# Side-chain replacements in a minibinder against a carrier domain

Let's begin with the surface our binder covers. It belongs to a carrier domain-containing protein from Alphaproteobacteria, and it is mostly helical, with some adjoining loop. Glutamates and aspartates are scattered across it, among hydrophobic side chains such as leucine and valine.

Here is the target: MATIAPPVPTITAFPKNDVIKALVDELLEVARTEAQLRGISLPQDEAGARNAPVPLDSLSIVDTLCAIEAVIGFELRDNIVQTGGYVSVEDALGHLVPRIEKVWIKKKGVKP

And here is our starting design, a 72-residue minibinder that meets it with two helices: SNPYSGKSKAEKAKEAAILKVKLGILYRNFPRRIAAAKANAAGEEDFQVRKGWIVRKYTREIFLSKQQIASV

Predicted starting complex, target first:
Amino acid sequence: MATIAPPVPTITAFPKNDVIKALVDELLEVARTEAQLRGISLPQDEAGARNAPVPLDSLSIVDTLCAIEAVIGFELRDNIVQTGGYVSVEDALGHLVPRIEKVWIKKKGVKP
Amino acid sequence: SNPYSGKSKAEKAKEAAILKVKLGILYRNFPRRIAAAKANAAGEEDFQVRKGWIVRKYTREIFLSKQQIASV
């Protein structure tokens, strides 16, 4: 009996590294802009810049959401961002990555 | 109580100025995001879908930014 094989078992895992890379690149740009506007010195190294106490409000993150949509291939709702924003890039990463992953699983994961 | 009640007039003016610069950045980046979506789209239908996501987010955030500026 011939089967139509499928398939692609190609439901890929959540593209975590690509999402984190896009988030870091975009959020660091937001943080640099915010620091410049507020007169805050940022460390030059990535780890220092990510942990610097630079406020990131939801208005500042619109480009970041658009960049993530390009990676994951579907629209993110604006409510994925924490009300009140974040206190650093690292704070934003810790909140956004798990939430984006949850939405990805709902949109791309196979449910029985 | 007013969300600005804990801030001086000088602090409010600084926040409004920062918000206005950020609004300008939204206006500058909007067409750049559209262009990137066109360059990366698989075809015209895909581009129009991705453009819709960008337009929805940017128009909403521009509107909210203007409201926030007016409320300072």

The structures and binding effects I describe may be plausible, but all are computed, and none is measured. Each trial alters the binder and is judged against the best design so far.

## p.Arg33Glu

We first reverse a charge in the binder's first helix with p.Arg33Glu, and computed binding goes down sharply. Arg33 forms salt bridges with the target's Glu26 and Asp63 and rests against its Ala67. The variant cannot be placed reliably on the target, but a glutamate here would presumably repel those acids. We keep the starting design.

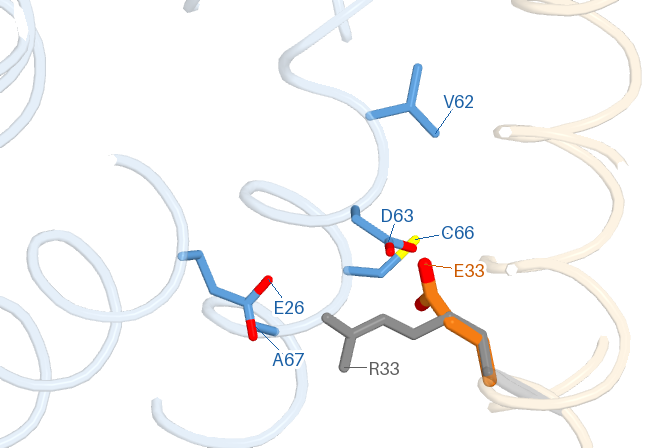
Here p.Arg33Glu is overlaid on the earlier complex, with the old side chain gray, the new one orange, and target residues, including Glu26 and Asp63, blue. Each close-up shows one of several predicted models, with close polar atoms joined by dashes; the text follows the consensus of the predictions, so the two can differ.

## p.Lys57Gln

In the second helix, p.Lys57Gln brings a large predicted loss. The lysine lies along the target's Val62, Leu65 and Cys66, pairs with its Glu69 and Glu75, and hydrogen-bonds to its Leu76 backbone. No dependable complex emerges with glutamine, which can donate hydrogen bonds but lacks the positive charge this site seems to need.

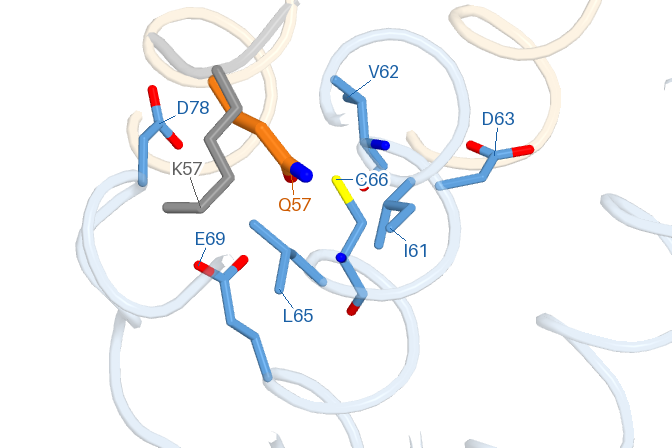
The replacement p.Lys57Gln is superimposed on the earlier complex near target Val62, Leu65 and Glu69.

## p.Ser1Asp and p.Lys57Arg

Now we combine p.Ser1Asp, at the amino terminus, with p.Lys57Arg, and this design is predicted to bind better. Neither residue at position 1 keeps contact with the target. Arg57 retains the interactions with target Val62, Leu65, Glu69 and Leu76, leaves Cys66, and trades Glu75 for Asp78 as a salt-bridge partner. Its broad guanidinium group may suit these acids, though we cannot separate the effects of the two replacements. Both are carried forward.

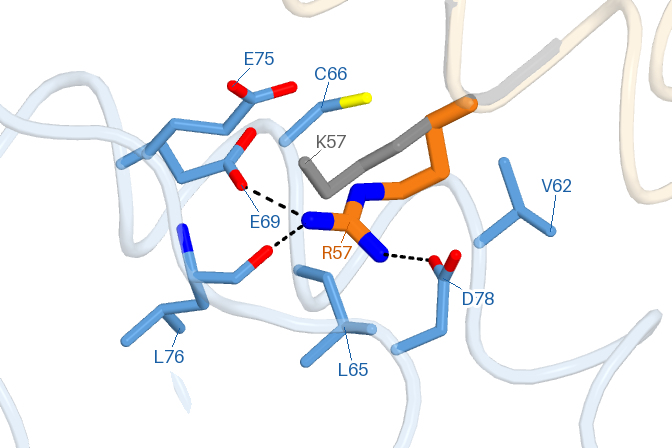
We see p.Lys57Arg among target residues including Glu69, Glu75, Leu76 and Asp78.

## p.Glu15Tyr

With p.Glu15Tyr, in the first helix, the design is predicted to bind far worse. Glu15 makes a salt bridge to the target's Arg38, whereas tyrosine finds no lasting partner, and the binder's Ile18 also loses touch with that arginine. Even on a largely acidic target, this spot apparently calls for a negative charge.

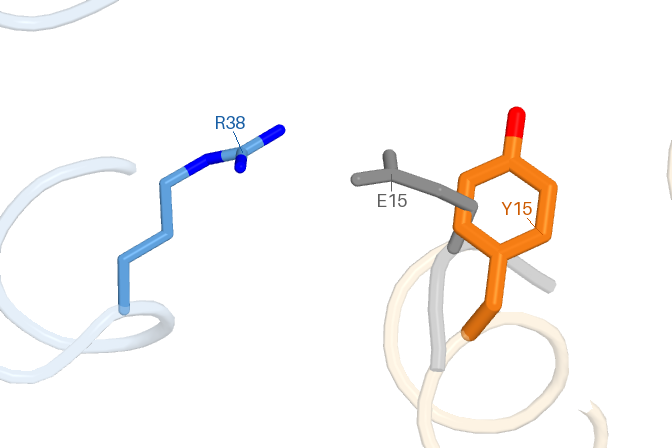
This view shows p.Glu15Tyr beside target Arg38.

## p.Lys7Leu

Next comes p.Lys7Leu, in the binder's opening loop, and computed binding goes up. Neither side chain steadily touches the target. Elsewhere, binder Leu26 and Arg33 gain packing against target Asp63 and Cys66 respectively, while binder Lys22 and Leu23 lose some of theirs. These shifts offer no clear explanation, but Leu7 joins the best design so far.

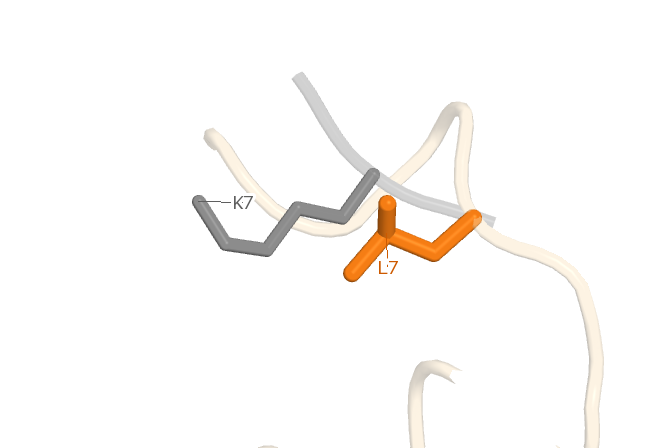
For p.Lys7Leu, the old binder is overlaid on the new complex, with no target residue near enough to draw.

## p.Trp53Arg

A large predicted loss follows p.Trp53Arg, in the second helix. Tryptophan spreads across the target's Glu69 and its loop residues Gly73, Phe74 and Glu75; arginine reaches only Phe74 and Glu75. You might expect a positive charge to be welcome near those glutamates, but the wide, flat ring seems to matter more.

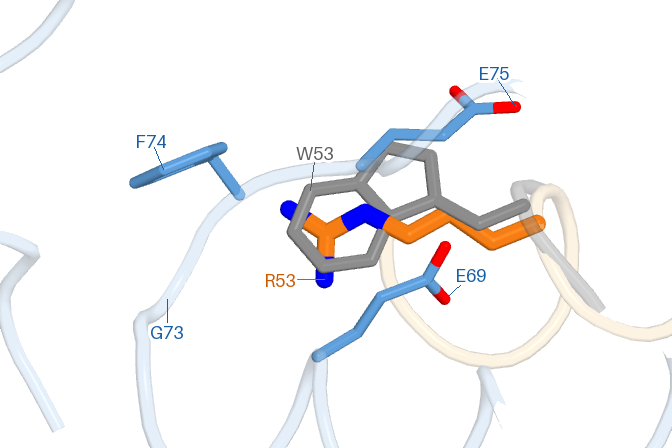
Target Glu69, Gly73, Phe74 and Glu75 are drawn around p.Trp53Arg.

## p.Arg50Glu

About a turn earlier in that helix, p.Arg50Glu sends computed binding steeply down. Arg50 only grazes the target's Glu69, Ala70 and Gly73, and the glutamate settles against Ala70. Farther away, binder Asn29 and Arg33 lose their polar links to target Asp63. One reading is that a negative charge near target Glu69 nudges the interface out of register.

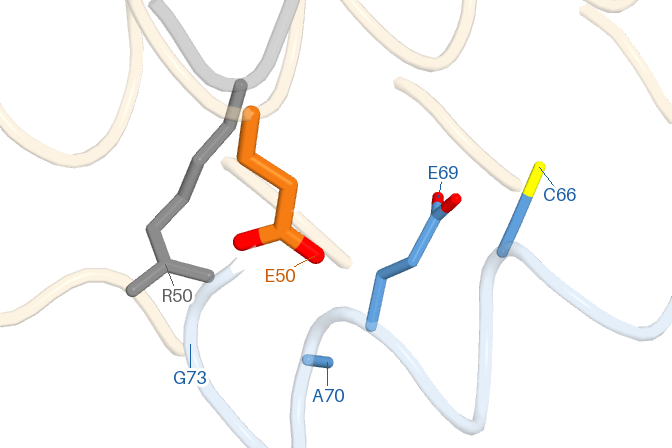
Here p.Arg50Glu appears with target Glu69, Ala70 and Gly73.

## p.Lys22His

Back in the first helix, the p.Lys22His variant is predicted to bind worse. Lys22 forms salt bridges with the target's Glu34 and Asp57 and leans on its Leu37, although the target's positive Arg38 is close by. Histidine instead hydrogen-bonds to target Glu34 and Ser60. Shorter and mostly neutral, it probably makes up only part of the lost attraction.

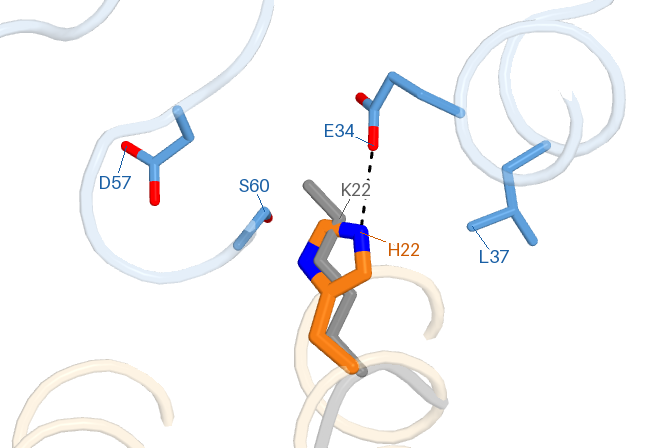
The close-up places p.Lys22His among target Glu34, Leu37, Asp57 and Ser60.

## p.Glu15Trp and p.Arg57Phe

This trial puts an aromatic residue in each helix, p.Glu15Trp and p.Arg57Phe, and the predicted loss is large. The variant has no trustworthy bound arrangement. Neither ring can reproduce the old salt bridges, from Glu15 to target Arg38 and from Arg57 to target Glu69 and Asp78, so either replacement, or both, could be responsible.

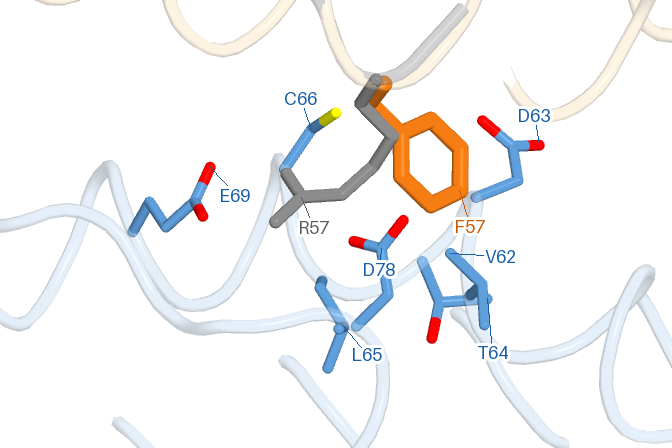
The replacement p.Arg57Phe is laid over the earlier complex near target Leu65, Glu69 and Asp78.

## p.Lys22Ile

We return to position 22 with p.Lys22Ile, and computed binding goes far down. How this variant would sit on the target is uncertain. Isoleucine offers target Glu34 and Asp57 neither charge nor hydrogen bonds, which may explain why it costs more than histidine does.

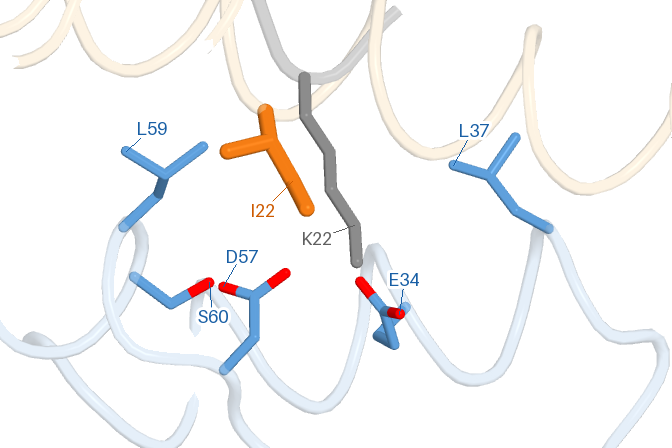
We see p.Lys22Ile with target Glu34, Leu37 and Asp57.

## p.Val21Ile

Next door, p.Val21Ile leaves computed binding essentially unchanged. Both side chains rest on the target's Leu37, and the extra carbon finds no new partner. Either branched hydrophobic residue seems adequate, and we stay with valine.

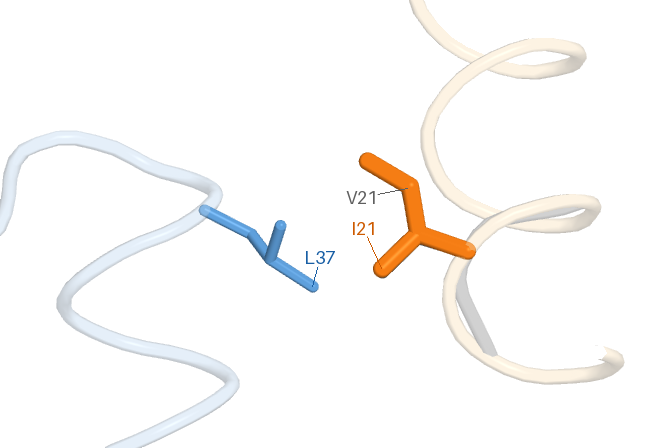
Target Leu37 is shown next to p.Val21Ile.

## p.Ile18Trp

On the same face of the first helix, p.Ile18Trp gives a design predicted to bind much worse. Ile18 fits against the target's Leu37 and Arg38. With tryptophan we get no convincing complex, perhaps because the ring is too bulky for that space.

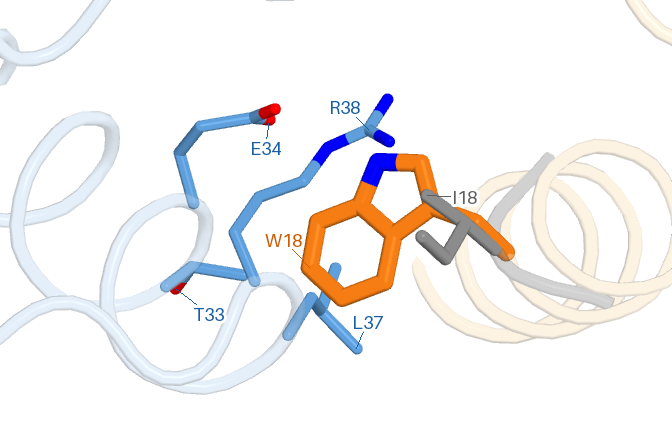
Here p.Ile18Trp is superimposed on the earlier complex by target Thr33, Glu34, Leu37 and Arg38.

## p.Glu61Leu

In the second helix, p.Glu61Leu yields a predicted gain. Glu61 sits against the target's hydrophobic Leu59 and Val62, with its charge near target Asp78. Leucine keeps that packing and extends it to target Asp63, while binder Arg28 gains a salt bridge to target Glu29. The likely benefit is a better hydrophobic match with less repulsion. We carry Leu61 forward.

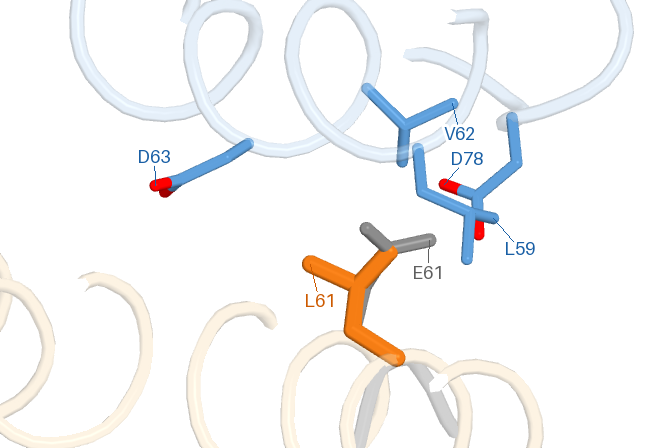
This view shows p.Glu61Leu with target Leu59, Val62, Asp63 and Asp78.

## p.Arg33Pro and p.Arg60Lys

When we pair p.Arg33Pro in the first helix with p.Arg60Lys in the second, computed binding goes down heavily. Lys60 preserves the salt bridge to target Asp78. Pro33 still touches target Cys66 but gives up the bridges to Glu26 and Asp63, and proline can also distort a helix. Position 33 is the likelier cause, though this trial does not isolate it.

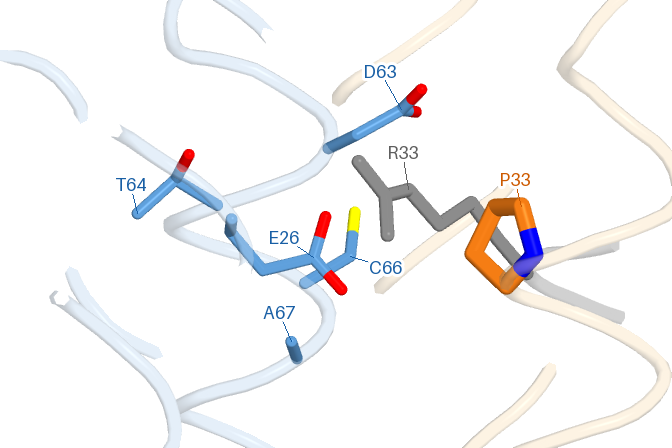
Target Glu26, Asp63 and Cys66 are among the residues around p.Arg33Pro.

## p.Arg32Gln

In the first helix, p.Arg32Gln makes no appreciable difference to predicted binding. Arg32 pairs with the target's Glu29; glutamine holds no contact, and binder Arg28 loses its bridge to that glutamate too. Those salt bridges apparently contribute little, so a charge pair in a model need not be an important one. Arg32 stays.

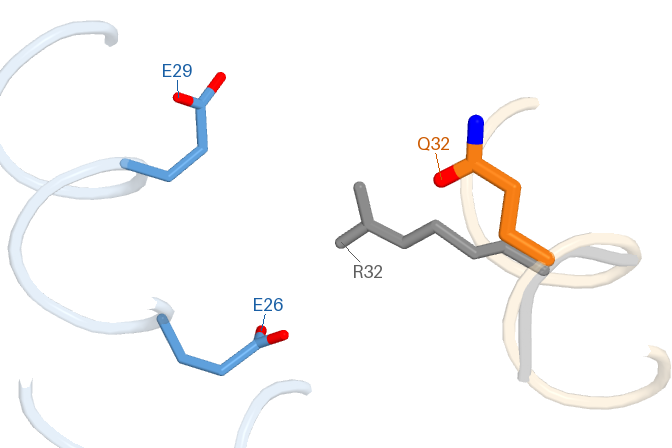
The replacement p.Arg32Gln is drawn with target Glu26 and Glu29.

## p.Arg50Lys

With p.Arg50Lys, in the second helix, computed binding holds about level. Arginine's glancing contacts disappear, and binder Trp53 no longer touches target Gly73. Set beside the glutamate variant, this suggests that charge matters more here than direct contact. We retain Arg50.

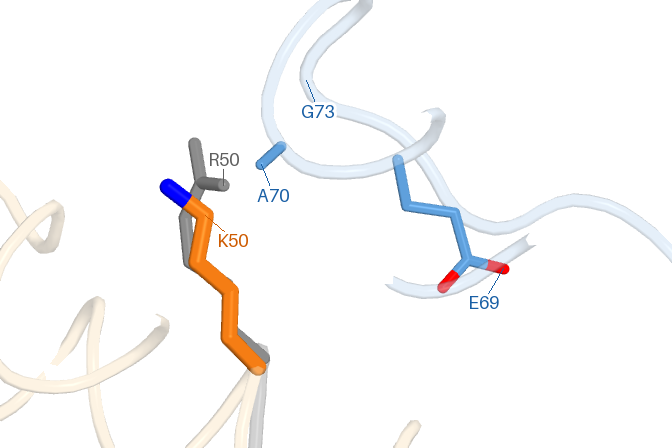
We see p.Arg50Lys near target Glu69, Ala70 and Gly73.

## p.Ser1Asp, p.Lys7Leu, p.Lys57Arg and p.Glu61Leu together

The best design of the series carries these four replacements and is predicted to bind far better than the start, with a confidently modelled interface.

Its sequence is: DNPYSGLSKAEKAKEAAILKVKLGILYRNFPRRIAAAKANAAGEEDFQVRKGWIVRRYTRLIFLSKQQIASV

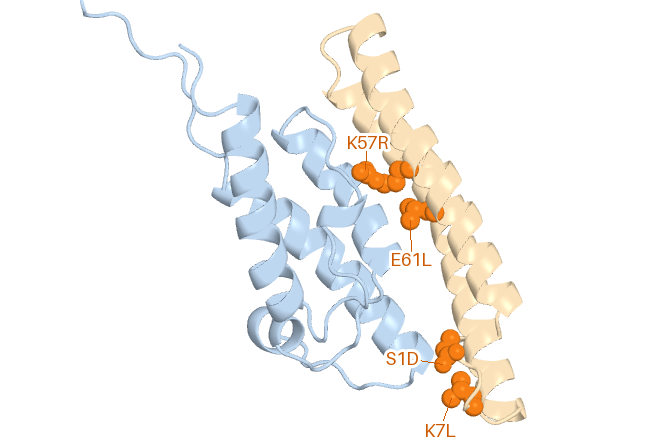
The whole complex shows the target in pale blue and the binder in pale orange, with side chains that differ from the start as orange spheres.

So what does this target want? The predictions favor long, positive binder side chains facing its acids: lysine at 22, arginine at 33, and a positive residue at 57, arginine in our best design. They also favor glutamate at 15, opposite the target's Arg38. For packing, they favor modest branched side chains at 18 and 21 against target Leu37, tryptophan at 53 across the target's loop, and leucine at 61 on target Leu59 and Val62.

Binder position 32 tolerates glutamine, and 50 tolerates lysine. The predictions argue against acids at 33, 50 and 61, against removing the charge at 15, 22 or 57, against a bulky ring at 18, and probably against proline at 33.